# A nanobody against a Spiroplasma KH domain

One leucine in the target, a KH domain-containing protein from an unclassified Spiroplasma, offered the starting nanobody both a greasy side chain and a stretch of strand backbone to hydrogen-bond with. Helices, a lysine-bearing loop and several acidic residues lay around it.

Target sequence: MMNYINTVKILISPIVKDINNIQIRMLNENDNELEILIMTSDSDLARLIGKKGLIIDSICRLVNVKASREQKRIKVSLEAFNE

Starting nanobody: QVQLVESGGGLVQAGGSLRLSCAASERARRLAIFGWFRQAPGKEREFVAAILWYSDRTDYADSVKGRFTISRDNNKNTISLQMNSLKPEDTAVYYCAAGRYSPDMKPPENYRHWGQGTQVTVSS

Predicted starting complex, target first:
Amino acid sequence: MMNYINTVKILISPIVKDINNIQIRMLNENDNELEILIMTSDSDLARLIGKKGLIIDSICRLVNVKASREQKRIKVSLEAFNE
Amino acid sequence: QVQLVESGGGLVQAGGSLRLSCAASERARRLAIFGWFRQAPGKEREFVAAILWYSDRTDYADSVKGRFTISRDNNKNTISLQMNSLKPEDTAVYYCAAGRYSPDMKPPENYRHWGQGTQVTVSS
Repeated sequence: MMNYINTVKILISPIVKDINNIQIRMLNENDNELEILIMTSDSDLARLIGKKGLIIDSICRLVNVKASREQKRIKVSLEAFNE
Repeated sequence: QVQLVESGGGLVQAGGSLRLSCAASERARRLAIFGWFRQAPGKEREFVAAILWYSDRTDYADSVKGRFTISRDNNKNTISLQMNSLKPEDTAVYYCAAGRYSPDMKPPENYRHWGQGTQVTVSS
């Protein structure tokens, strides 16, 4: 079984400044849906979102390509954990 | 804590304009989507406009497109709603809201933080 948290971590690693300061949590799971929260610094939040949200949209799309093989859908949420 | 405070409401004649402002606390910078909703007495909260703070992406309810403009000011931590060509049906309490990133900014369920609201009344 794929580790979706590890998949997200791999996808965001080249984008963020310091992957070791990122927290990735599974918030919610039902039969076919998982919610994954990415918690970052303010600057990494902006990097992950990208212009017009295009970076985060691409990340979500790629994670869901893998999830569809297991008949799951992934919701990705973002927030900063700092002031 | 996240705090949102609306201002700029008031009474205006149909066809007039108002500019609403939402002052966001520093902790609100951890959130990504910011929106304006409105609620008339006896009705459900209705999506008006939203902005993805870290980009230029905005969204509007069909009923306000071309008349309302949402904008942000990073330096002042404010979100504004310029409302032009106001109609009596725009009369409502307007709420500023903030939430985590979501690809769909319209559902009120995606916003965990809400202001107290500011009254807008448009007379005919």

Every structure and binding outcome here came from computation, not from experiment. Numbering runs sequentially along each chain, without an antibody scheme. Each candidate was built on, and compared with, the best design so far, called the baseline. Substitutions are always in the nanobody.

## CDR2, CDR3 and the helical face

The first candidate carried L52F, at a CDR2 leucine that rested on target I49. Predicted affinity was lower. No reliable pose emerged, perhaps because the ring was too bulky for that spot.

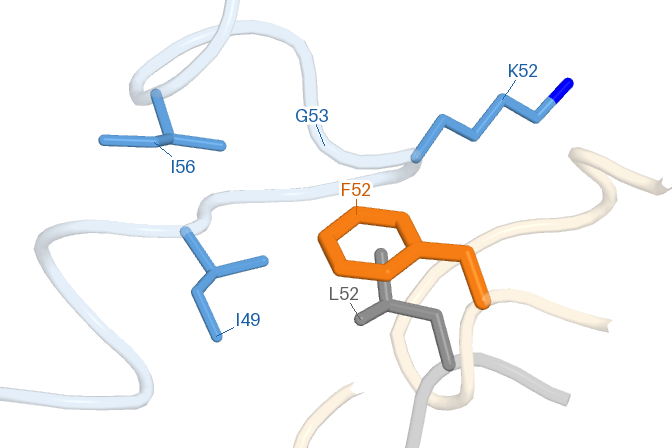
L52F beside target I49, K52, G53 and I56, with the old side chain gray, the new one orange and target residues blue. Each close-up shows one of several predicted models, with close polar atoms joined by dashes; a bond that most other predictions lack is treated as absent in the text.

Y101M replaced a CDR3 tyrosine that lay against target I56 and L78, hydrogen-bonded to D57 and paired backbones with L78, the strand leucine. Computed binding went down. The complex could not be placed with confidence; flexible methionine probably filled this site less well than a flat ring.

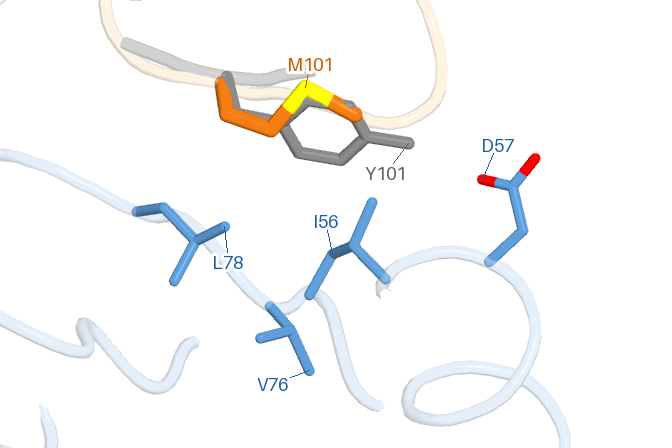
Y101M with target I56, D57, V76 and L78.

S55R, R57S and N110F came together. Nanobody S55 and R57 both leaned on target K52, R57 also formed a salt bridge with target D57, and N110 grazed target K75. The candidate came out behind in the prediction, with no trustworthy pose. Trading the salt bridge for an arginine near a lysine may have hurt, but no substitution was isolated.

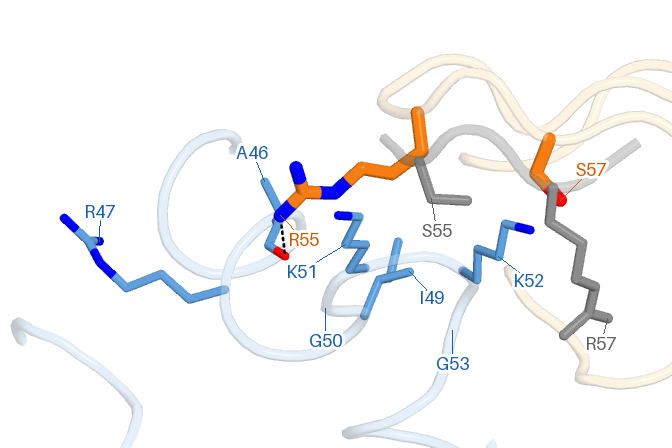
S55R and R57S near target A46, I49 and the G50 to G53 loop.

Next were L52T, Y54Q and S102T. Nanobody L52 touched target I49, Y54 covered target L45, A46 and I49, and S102 had no steady partner. The set was predicted to be advantageous and became the baseline.

The pose shifted. T52 only brushed I49, Q54 lay on L45 and A46 and hydrogen-bonded to target D42, and T102 grazed K75. Nanobody Y101 reached I49 but lost its bond to D57, while A32 met L45 and R30 and R100 gave up some packing. Smaller CDR2 side chains may have let the nanobody reseat.

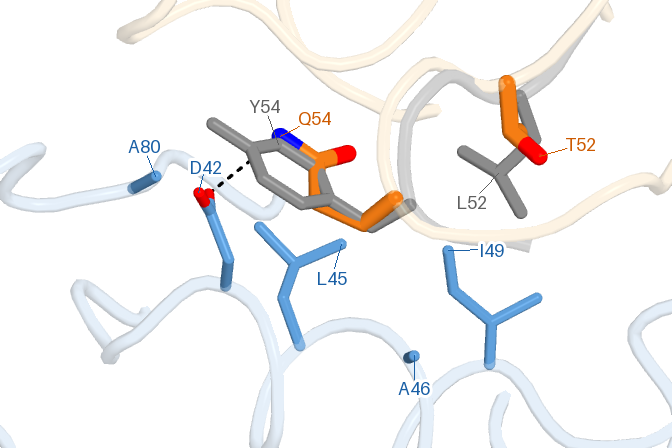
Y54Q and L52T with target D42, L45, A46, I49 and A80, the old binder laid onto the new pose.

## CDR3 along the target strand

E26P, R100V and Y101F were tried jointly. Nanobody E26 had no stable contact, R100 lay across target L37 and S77 with a salt bridge to E79, and Y101 sat among target I49, I56 and L78. Predicted affinity was far lower. The pose became uncertain, plausibly because valine lacks arginine's reach and charge, though the other changes could have contributed.

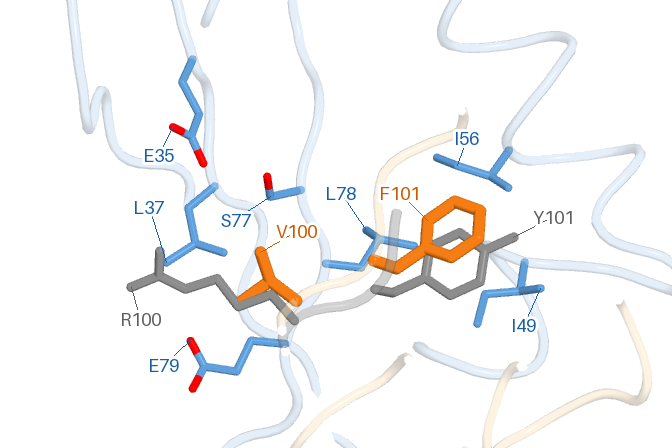
Y101F and R100V with target L37, I49, I56 and S77 to E79.

Y101F alone removed just the hydroxyl from the ring among target I49, I56 and L78. This was predicted to be damaging. Yet F101 kept the same partners, nanobody R100 gained packing on E79, and N110 hydrogen-bonded to K75. The contacts did not explain the loss.

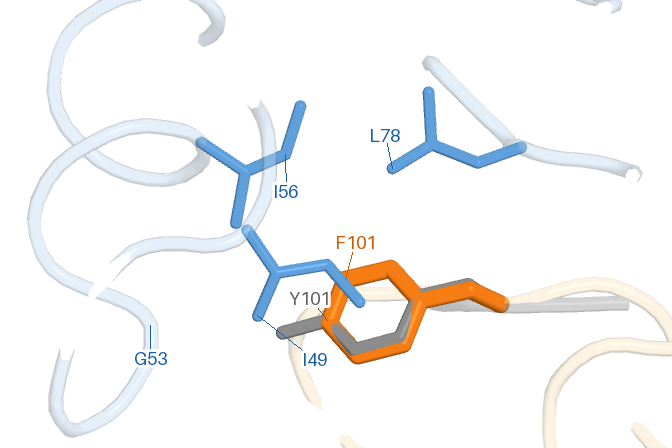
Y101F with target I49, G53, I56 and L78.

R100W put an indole in place of the arginine that spanned target L37 and S77 and paired with E79. Computed binding dropped sharply, and no dependable pose remained. Tryptophan offers ample surface but no charge, which suggested that the ion pair mattered.

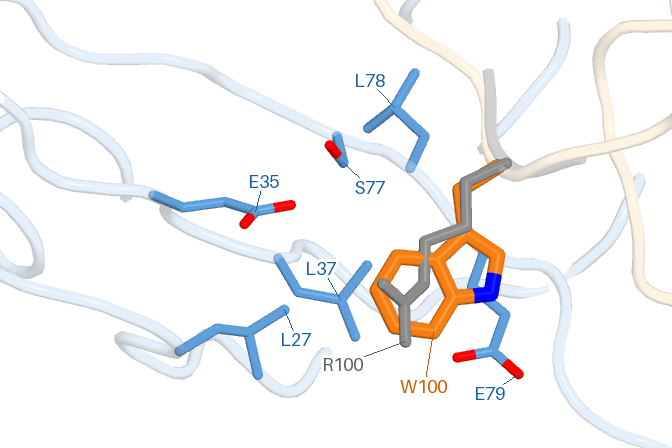
R100W with target L27, E35, L37 and S77 to E79.

Another candidate combined F34V, Q54Y and Y101F. Nanobody F34 made no steady contact, Q54 engaged target D42, L45 and A46, and Y101 occupied its hydrophobic patch. It came out ahead in the prediction, and all three substitutions were carried forward.

V34 stayed off the target, while Y54 and F101 kept their predecessors' contacts. Nanobody R57 gained a salt bridge with target D57 and a hydrogen bond to the G53 backbone, and R100 packed on E79. Nanobody R30 lost its E79 salt bridge, and A32 its packing on L45. Since Y101F alone had done worse, the gain probably depended on one or both companions.

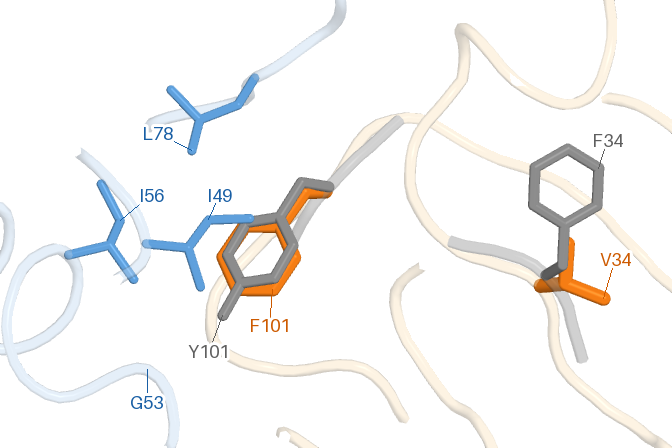
Y101F and F34V, with target I49, G53, I56 and L78.

## The rim of the interface

A32S, Y54F and N110T altered an alanine skimming target L45 and L78, the tyrosine bonded to target D42, and an asparagine bonded to target K75. Predicted affinity was lower. S32 found the L78 backbone, and F54 kept its packing and added A80. However, the D42 and K75 hydrogen bonds vanished, as did that from nanobody R57 to G53. Losing the tyrosine hydroxyl was one plausible cause.

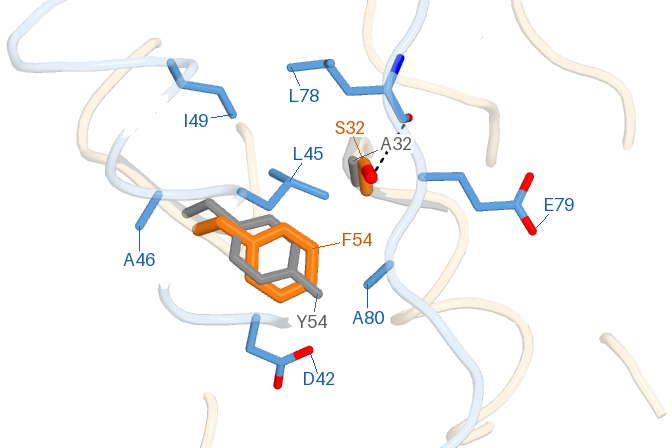
Y54F and A32S with target D42, L45, A46, I49 and L78 to A80.

N110I, by itself, replaced the CDR3 asparagine that hydrogen-bonded to target K75. Computed binding went up greatly, making this the new baseline. I110 had no lasting target contact, so the interface offered no explanation. An exposed hydrogen bond is often worth little, and isoleucine may have steadied the loop.

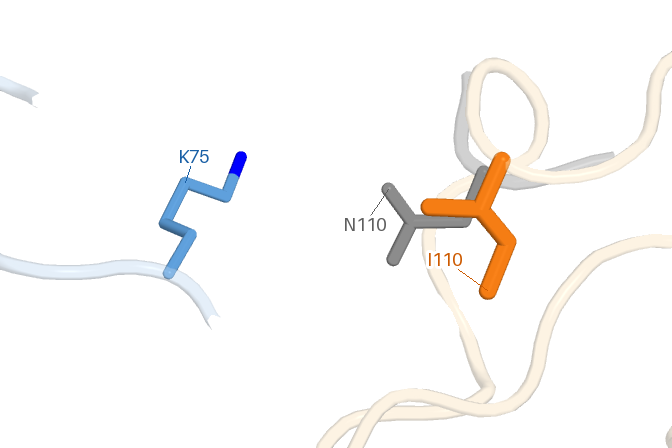
N110I with target K75.

## The arginines and their neighbours

R100Y exchanged the arginine lying over target L37, S77 and E79, and salt-bridged to E79. The candidate fell far behind in the prediction and lacked a credible pose. Like valine and tryptophan, tyrosine could not supply the positive charge that E79 appeared to favor.

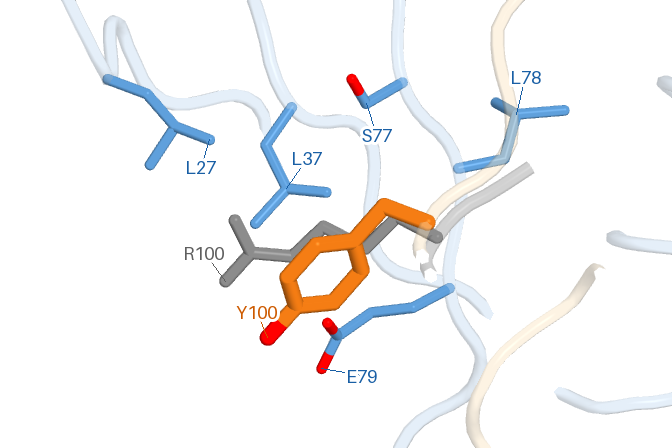
R100Y with target L27, L37 and S77 to E79, the variant laid onto the earlier pose.

R27V, A32G and R57F followed. Nanobody R27 engaged target E79 and N82, and A32 lightly touched L45, L78 and E79. Nanobody R57 bonded to the target's K52 and G53 backbone and paired with its D57. The combination was predicted to be severely damaging. No pose was convincing; removing arginines from acidic partners was a likely, though unseparated, cause.

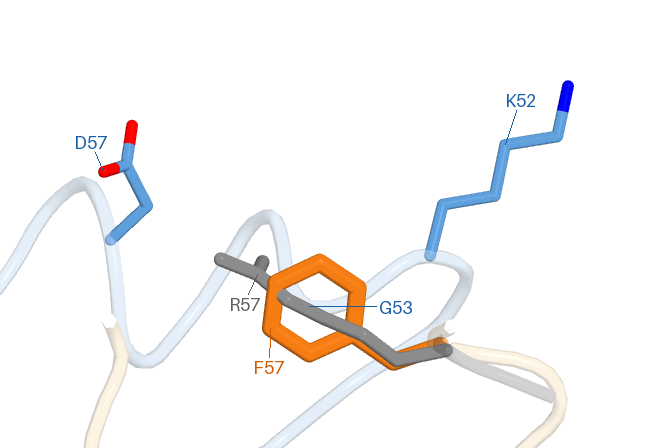
R57F with target K52, G53 and D57.

F101W enlarged the ring seated among target I49, I56 and L78. Predicted affinity was much lower, with the pose unresolved. The indole may have been too large to fit while preserving the backbone pairing with L78.

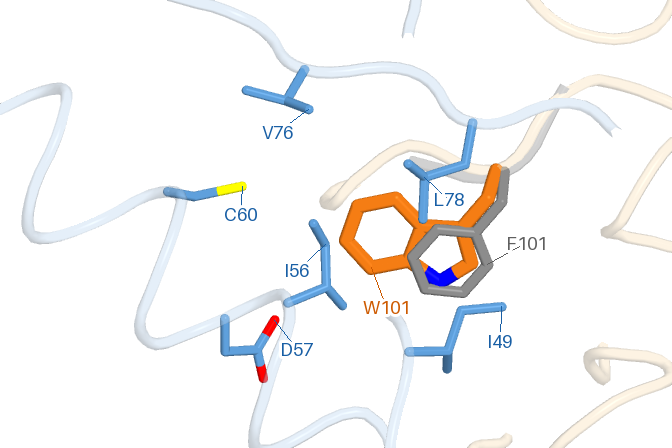
F101W with target I49, I56, D57, C60, V76 and L78.

R30M, L31Q and S55I were made together. Nanobody R30 now formed a salt bridge with target D42, packed on A80 and paired backbones with it. L31 skimmed target L78 and E79, and S55 skimmed I49 and the lysine-bearing loop. Computed binding went far down, leaving no reliable pose. The lost charge or crowding at the loop could each have been responsible.

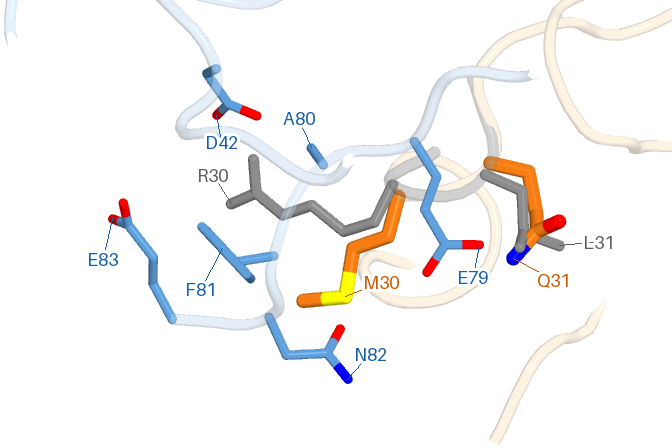
R30M and L31Q with target D42 and E79 to E83, the variant laid onto the earlier pose.

R30V, R57D and F101Y changed the arginine at target D42 and A80, the arginine at target K52, G53 and D57, and the ring against L78. This candidate came out far behind in the prediction, and its placement was uncertain. Tyrosine had served at 101 before, so suspicion fell on the arginine substitutions, especially an aspartate facing target D57.

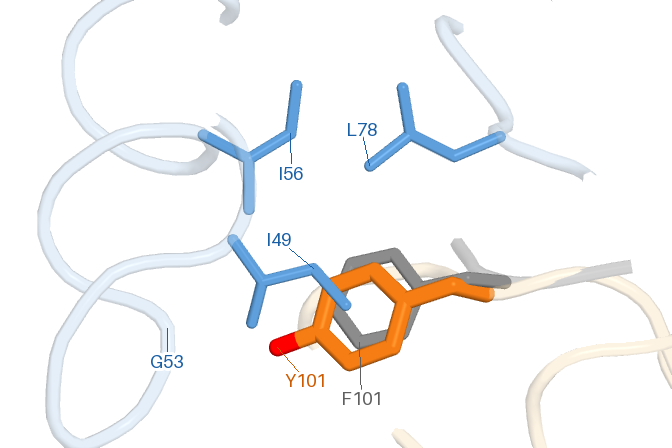
F101Y with target I49, G53, I56 and L78.

I33L reshaped a CDR1 side chain with no steady target contact. Predicted affinity was higher, and the substitution was kept. L33 also stayed off the target, but nanobody S55 settled on I49, and nanobody D56 packed on target K52 and hydrogen-bonded to its backbone. An internal adjustment may have repositioned CDR2.

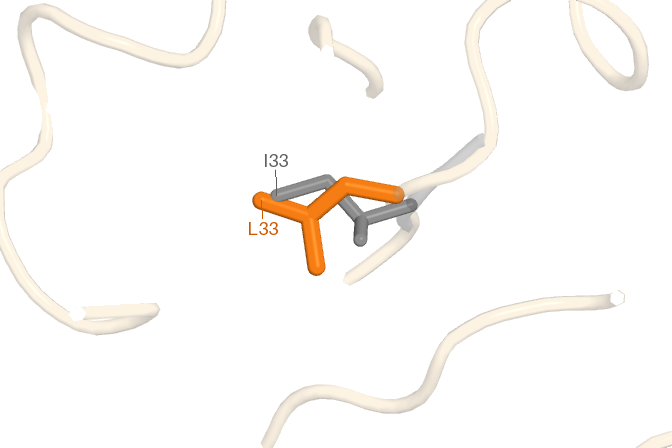
I33L, with no target residue close enough to be drawn.

## What this target wants

That candidate was the best overall, carrying I33L, F34V, L52T, Y101F, S102T and N110I. Its interface was confidently modelled, and its predicted binding far exceeded that of the start.

Final nanobody: QVQLVESGGGLVQAGGSLRLSCAASERARRLALVGWFRQAPGKEREFVAAITWYSDRTDYADSVKGRFTISRDNNKNTISLQMNSLKPEDTAVYYCAAGRFTPDMKPPEIYRHWGQGTQVTVSS

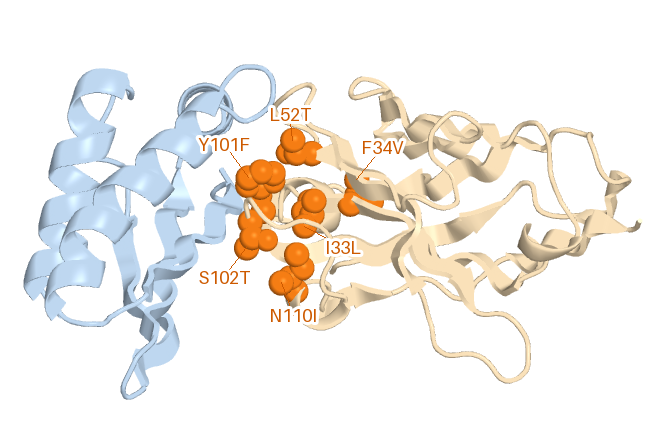
The whole final complex, target pale blue and nanobody pale orange, with side chains that differ from the start as orange spheres.

The predictions favored a phenylalanine or tyrosine at nanobody position 101, nestled among target I49, I56 and L78 and paired with the L78 backbone. Beside it, they favored R100 reaching across the strand to target E79. The nanobody's R30 and R57 answered target D42 and D57, although these arginines were only ever replaced in combinations. Position 54 suited a side chain able to cover L45 and A46 while hydrogen-bonding to D42, as tyrosine and glutamine did. Nanobody S55 and D56 lined I49 and the K52 loop, while T102 and P103 rested on target S77 and C60.

The predictions disfavored uncharged residues at 100, methionine or tryptophan at 101, and phenylalanine at 52. They also favored I110 and L33, neither of which held a steady target contact, so positions behind the interface were worth exploring once the ring and the charges were in place.